A helical tyrosine, the second of an adjacent pair, lay against the third heavy-chain loop of an antibody Fv modelled on its target, an MmcQ/YjbR family DNA-binding protein from Enterobacterales.

The target sequence was: MTNSDLLTYCMSKPGAEQSVHSDWKATQIKSNGVLFAMVHEVKGRPAVSLKSTPALAELLREEHNDIFPSQHLNKSHWSTLYLDGSLKDSQIYYLVDASFDQIATVK

The starting Fv was: VH: EVQLVQSGAEVKKPGASVKVSCKASGYTFEYYPMHWVRQAPGQGLEWIGYILPYLGRTTYARKFQGRVTMTADTSTSTVYMELSSLRSEDTAVYYCARSGLLSYRSLLYWGQGTLVTVSS VL: DVQVTQSPSSLSASVGDRVTITCRSSQSLSFFNGFDLLSWYLHKPGKAPQLLIYEASSRASGVPDRFSGSGSGTDFTLTISSLQPEDFATYYCQQAVGNKATFGQGTKVEIK

Predicted complex (target, then binder):
Amino acid sequence: MTNSDLLTYCMSKPGAEQSVHSDWKATQIKSNGVLFAMVHEVKGRPAVSLKSTPALAELLREEHNDIFPSQHLNKSHWSTLYLDGSLKDSQIYYLVDASFDQIATVK
Amino acid sequence: EVQLVQSGAEVKKPGASVKVSCKASGYTFEYYPMHWVRQAPGQGLEWIGYILPYLGRTTYARKFQGRVTMTADTSTSTVYMELSSLRSEDTAVYYCARSGLLSYRSLLYWGQGTLVTVSS
Amino acid sequence: DVQVTQSPSSLSASVGDRVTITCRSSQSLSFFNGFDLLSWYLHKPGKAPQLLIYEASSRASGVPDRFSGSGSGTDFTLTISSLQPEDFATYYCQQAVGNKATFGQGTKVEIK
């Protein structure tokens, strides 16, 4: 999938708003002011950074060579993955949903 | 090797409650939803709901809302399903089930089933 | 709630036959224009259900090639290309849209 495809999906989440972080050349997506996705490029490839618990992040990185710690965000909670890598689109959408769920109970 | 081991068969009277356990092993328990599905004699499969252990979040089928409670104990990697105000039509085999990694409610791993019999 | 209905309710077939089972949903199961949230299961008396197909057409690990899923939106098909003795069972479709799940009523495949 492309950055545009993923951005469209992230923006479908309740309360989603996007903004550009010019220093990181990244699009941040927040719901009610809380970040759940960052769409960018790593080594010229489309990528997304998503939030999870540290234990889930370690499990995902152990099982997937193309999931790695975020360069810019908290490395324990934030993992980066390529949109054109070995993950199926359904798996990428699942990880977006999981990231949004991390913040969806914030009142 | 993911394993889901359920508690033994139960016999209950109408109006009572039953609490079935499902002990998980071979994976990181708290990060996967645990589902419950039942099959009454001569009937099809019926989804009851799920619990996400690390958030305590539950979702129940409308038919069971108000009668079912799911809880999780992360220290023992065990999920419980309690069904109250039992009726004869609640006689069924109850299964716990877990999805595969990164999949939407596609139930890959199943417990052995627990027969609950509700009779006078 | 999303409802799914299977057809036929039962069928009789011989070993080697091609078998098709349909599943129809009350609402579209398409997930963000990329795939459909429909699964197929095999269930034998005294055993736990077995996942065969997920996301309409993806075969679960260890499931033989004779099982295939197709369809999109509201109409789905499970195909068994050459029925084997171990395939006599009840088959269920299951939708997963909207954080809930619903099983079809089942299709019993019996030996002719």

All structures, and all verdicts on whether binding rose, fell or held, came from computation rather than measurement. Numbering runs sequentially along each chain. Antibody residues are marked HC (heavy) or LC (light), and unmarked residues belong to the target.

That tyrosine, Y94, initially touched HC L102 and HC Y104. Its neighbour Y93 met the phenylalanines of CDR-L1, while salt bridges joined HC R57 to D101 and LC E55 to K88.

The swap HC S103D, in CDR-H3, was predicted to weaken binding. The serine had only grazed Y94, and the aspartate variant could not be placed reliably, so the contacts offered no explanation. The starting design remained the incumbent, the best so far.

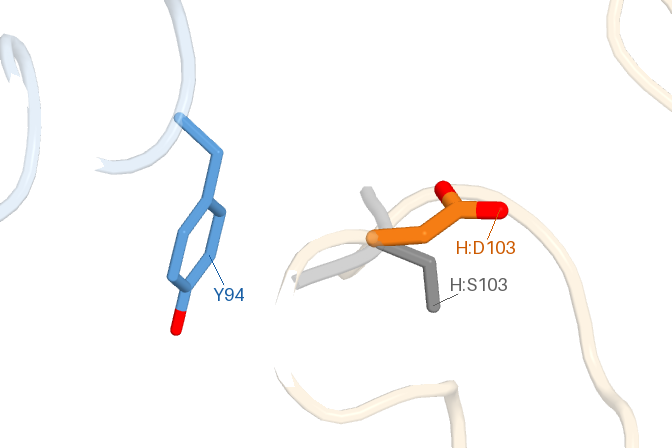
HC S103D is shown beside Y94, with the old side chain gray, the new one orange and target residues blue. In every panel, a dashed line is a polar contact in that particular model; a bond that most other predictions lack is treated as absent in the text.

Combining HC Y31F with LC F32R/G34R gave a predicted gain, and this candidate became the incumbent. In CDR-H1, the tyrosine had rested on T53 and L56, whereas phenylalanine met A55, L56 and L59, a nonpolar patch plausibly suited to a ring without a hydroxyl. In CDR-L1, LC R32 kept Y9 but gave up T8 and Y93. LC R34 reached Y93 and formed salt bridges with D5 and D89, where glycine had made no lasting contact. Elsewhere, HC Y104 stopped packing against D97. No single swap could be credited.

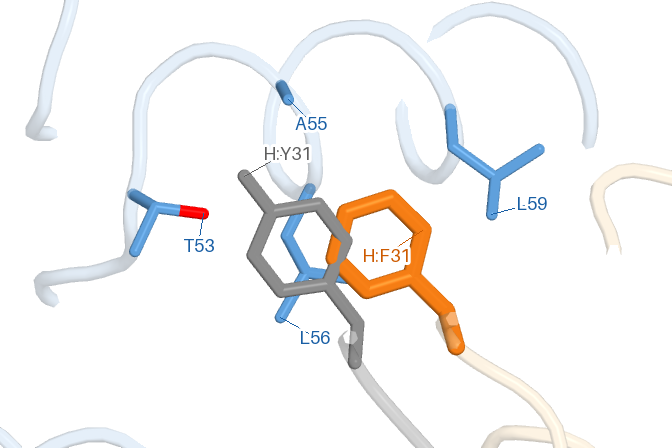
HC Y31F is shown with T53, A55, L56 and L59.

HC S103I with LC S58D was predicted to boost binding, and both were kept. Isoleucine, like serine, merely brushed Y94. In CDR-L2, aspartate turned a hydrogen bond to K88 into a salt bridge. That charge pairing seemed the likelier cause, although the swaps were not separated.

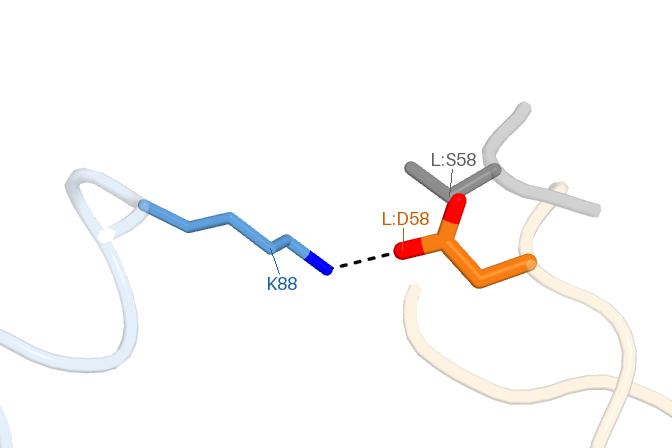
LC S58D appears beside K88.

LC R34S was predicted to strengthen binding and was carried forward. Arginine had lain against D5, D89 and Y93, forming salt bridges with the aspartates and a hydrogen bond with the tyrosine. Serine offered just a hydrogen bond to D89. Immobilising and desolvating a long, charged side chain may have cost more than its contacts returned.

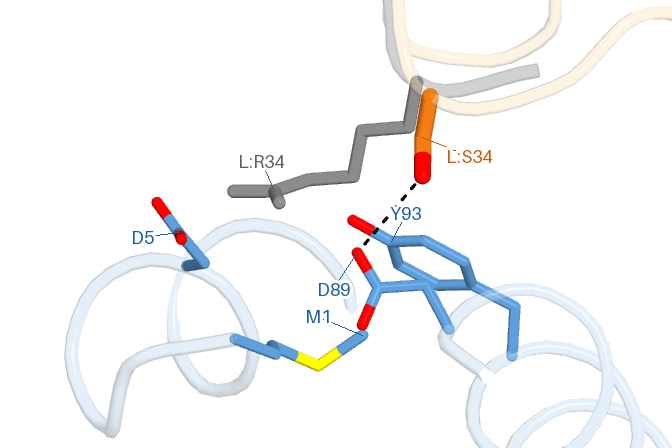
LC R34S is drawn with M1, D5, D89 and Y93.

A large predicted loss followed HC Y104K with LC S34T, and the incumbent stood. HC Y104 had packed against Y93, Y94 and D97, hydrogen-bonding to D97 and to the backbone of both tyrosines, while LC S34 had bonded to D89. The candidate had no dependable pose, leaving each swap's share unresolved.

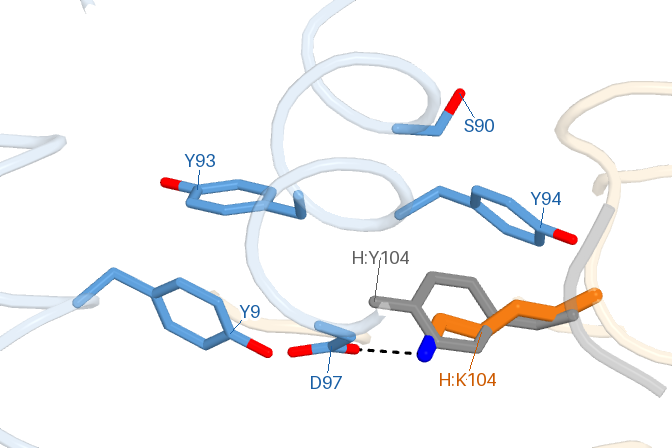
HC Y104K is shown among Y9, S90, Y93, Y94 and D97.

HC Y54I with LC F35L was predicted to diminish binding sharply and was dropped. In CDR-H2, HC Y54 had hydrogen-bonded to the backbone of D101, and in CDR-L1, LC F35 had covered S90 and Y93. The replacements could not be positioned with confidence. Losing either the hydroxyl or the flat rings might have mattered.

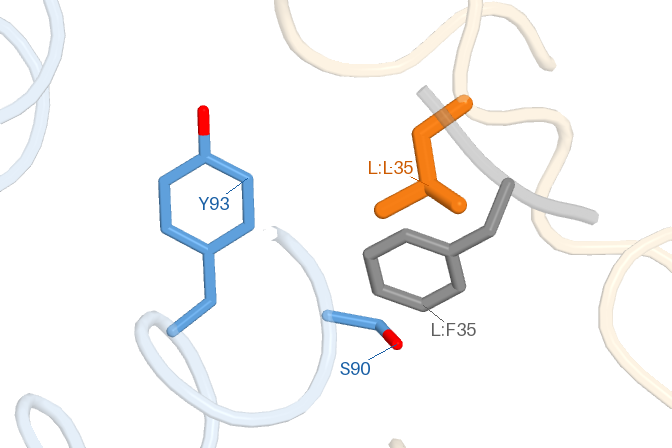
LC F35L appears with S90 and Y93.

LC F35Y brought a large predicted loss and was not kept. Both rings lay against S90 and Y93, so the contacts did not explain the difference. Possibly the site had little room for a hydroxyl, or no partner for it.

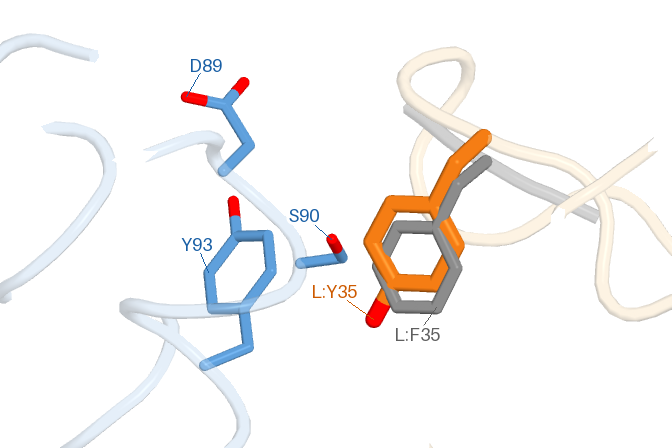
LC F35Y is drawn beside D89, S90 and Y93.

The candidate bearing HC F31Y and LC F31Y/R32N was predicted to weaken binding, leaving the incumbent in place. Either ring at HC position 31 touched T53. Both LC positions stayed against Y9 and Y93, with LC Y31 adding hydrogen bonds to Y9 and D97, and LC N32 bonding to Y93. However, LC S34 lost its bond to D89. The new polar contacts may not have repaid that loss and the cost of shedding water.

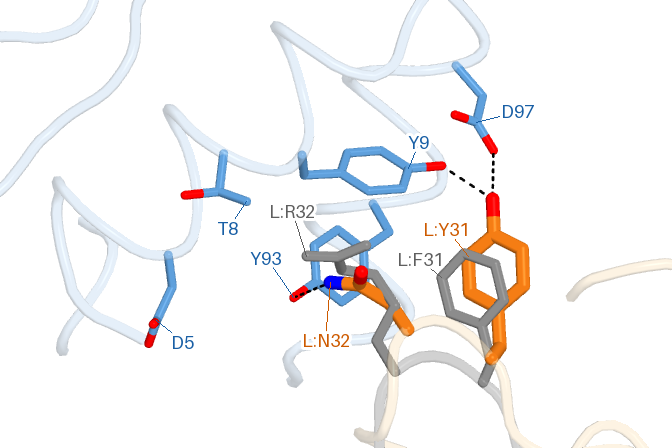
LC F31Y/R32N is shown with D5, T8, Y9, Y93 and D97.

On its own, HC Y104K was predicted to weaken binding greatly and was rejected. Lysine still touched Y94 and formed a salt bridge with D97, but it lacked the tyrosine's backbone hydrogen bonds and its packing against Y93 and D97. A complementary charge apparently could not replace a ring that both covered the helix and bonded to it.

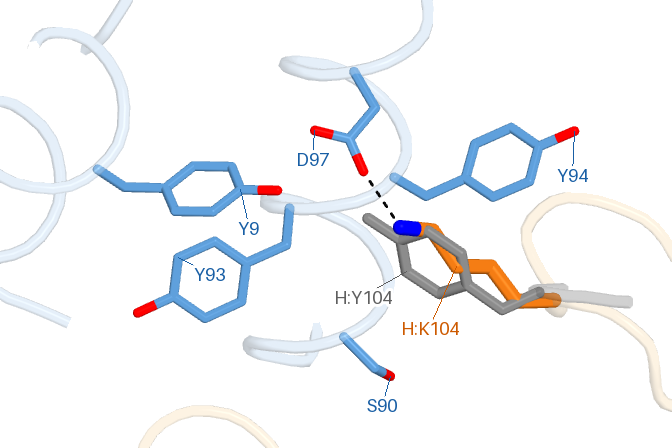
HC Y104K appears with Y9, S90, Y93, Y94 and D97.

For HC L102R, in CDR-H3, the result was a large predicted loss, and the leucine stayed. It had nestled among L60, Q91, Y94 and L95, whereas arginine only skimmed E63 and Q91. HC L101 shifted from L59 to Y94 and L95, and HC F31 gained a backbone hydrogen bond with Y94. This rearrangement suggested that the largely hydrophobic pocket could not accommodate a charge.

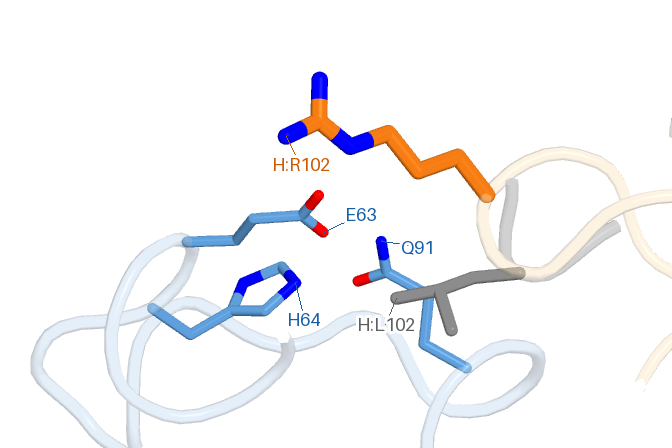
HC L102R is shown near E63, H64 and Q91, with the old binder laid onto the new pose.

LC E55D, in CDR-L2, was predicted to diminish binding and was set aside. Aspartate preserved the hydrogen bond to S90 but lost the salt bridge to K88, probably because it is a methylene shorter than glutamate.

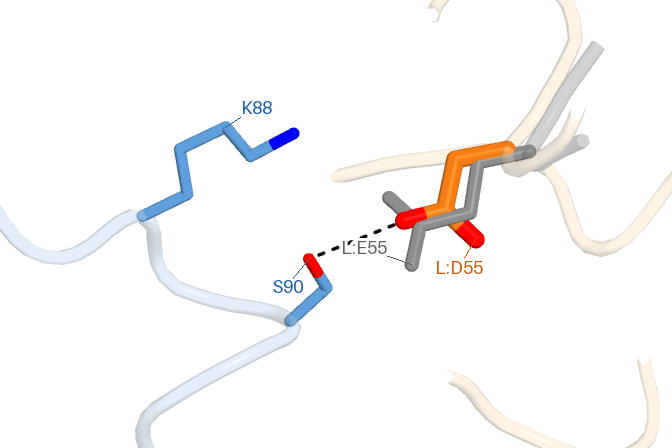
LC E55D is drawn with K88 and S90.

HC S99P/Y104K with LC S34R produced a steep predicted loss, and the incumbent held. Neither residue at HC position 99, in CDR-H3, engaged the target steadily. HC K104 again kept Y94 and paired with D97 at the expense of the tyrosine's broader contacts. LC R34 exchanged serine's hydrogen bond for salt bridges to D5 and D89 and packing against D89 and Y93. Earlier single swaps had disfavoured both basic residues, so proline's effect remained unknown.

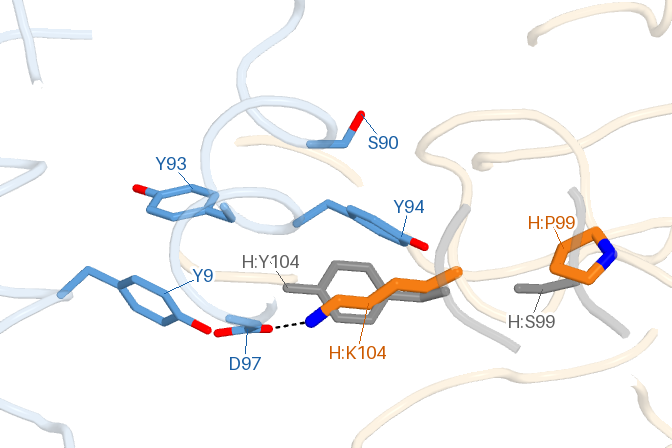
HC S99P/Y104K appears with Y9, S90, Y93, Y94 and D97.

Together, HC L55Y and LC G98N were predicted to strengthen binding, giving a new incumbent. In CDR-H2, leucine had scarcely reached T105, while the larger tyrosine lay against D101 and T105. LC position 98, in CDR-L3, made no stable target contact before or after. Contacts also appeared between HC T28 and T53 and between LC F35 and D89. The tyrosine offered the more direct explanation, though it was not tested alone.

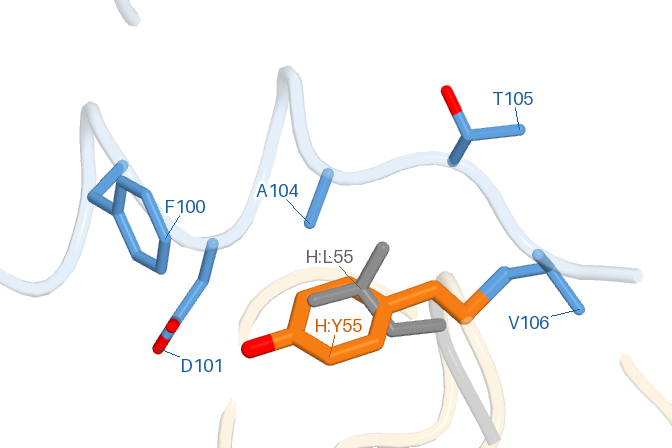
HC L55Y is shown near F100, D101, A104, T105 and V106, with the old binder superimposed on the new pose.

LC S34R alone was predicted to diminish binding markedly, and serine was retained. Serine had both touched and hydrogen-bonded to D89. Arginine restored the salt bridges to D5 and D89 and reached Y93, but distant contacts changed too. HC Y104 traded its hydrogen bond to Y9 for bonds to the backbone of Y93 and Y94, HC T28 left T53, and HC F31 left Q102. The bulkier residue may have shifted how the whole Fv sat.

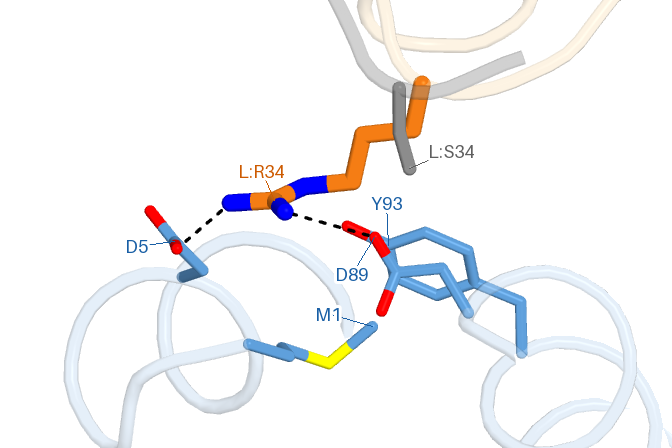
LC S34R is drawn with M1, D5, D89 and Y93.

HC Y32L, in CDR-H1, yielded a predicted gain and was adopted. Tyrosine had made only glancing contact with L56 and Y94, whereas leucine settled against Y94. HC G100 gained a backbone hydrogen bond with Y94 and HC Y104 reached S90, although HC T28 lost T53. The smaller side chain perhaps let CDR-H3 fit more closely.

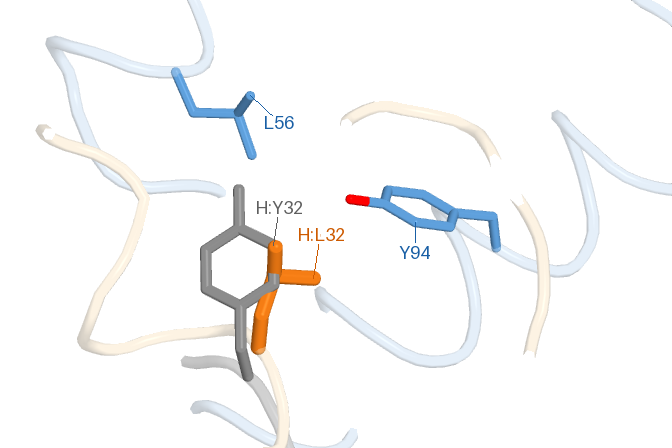
HC Y32L appears beside L56 and Y94.

This candidate was the best overall, carrying HC Y31F/Y32L/L55Y/S103I and LC F32R/G34S/S58D/G98N. Its interface was modelled with confidence, and its predicted binding was far stronger than that of the starting Fv.

Its sequence was: VH: EVQLVQSGAEVKKPGASVKVSCKASGYTFEFLPMHWVRQAPGQGLEWIGYILPYYGRTTYARKFQGRVTMTADTSTSTVYMELSSLRSEDTAVYYCARSGLLIYRSLLYWGQGTLVTVSS VL: DVQVTQSPSSLSASVGDRVTITCRSSQSLSFRNSFDLLSWYLHKPGKAPQLLIYEASDRASGVPDRFSGSGSGTDFTLTISSLQPEDFATYYCQQAVNNKATFGQGTKVEIK

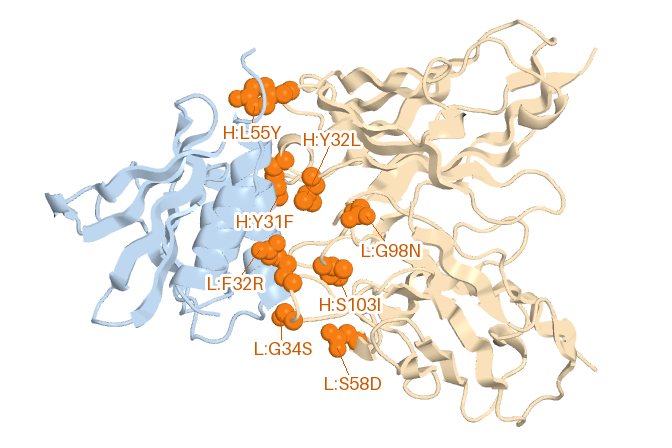
The final complex is shown with the target pale blue, the binder pale orange and the side chains that differ from the start as orange spheres.

Overall, the predictions favoured a binder that packed closely around Y93 and Y94. They called for leucine at HC 102 in the pocket by L60 and L95, tyrosine at HC 104 to pack and hydrogen-bond near D97, leucine at HC 32 against Y94, and phenylalanine at LC 35 against S90 and Y93. Around this core, they preferred a small serine at LC 34 facing D89 and a glutamate at LC 55 long enough to reach K88. Aspartate at LC 58 and tyrosine at HC 55 were supported only in combinations, while the salt bridges from HC R57 to D101 and HC R105 to D97 went untested. The changes to avoid were positive charge at HC 102, HC 104 or LC 34, aspartate at HC 103 or LC 55, and an added hydroxyl at LC 35. Extra salt bridges or hydrogen bonds did not by themselves ensure a predicted gain.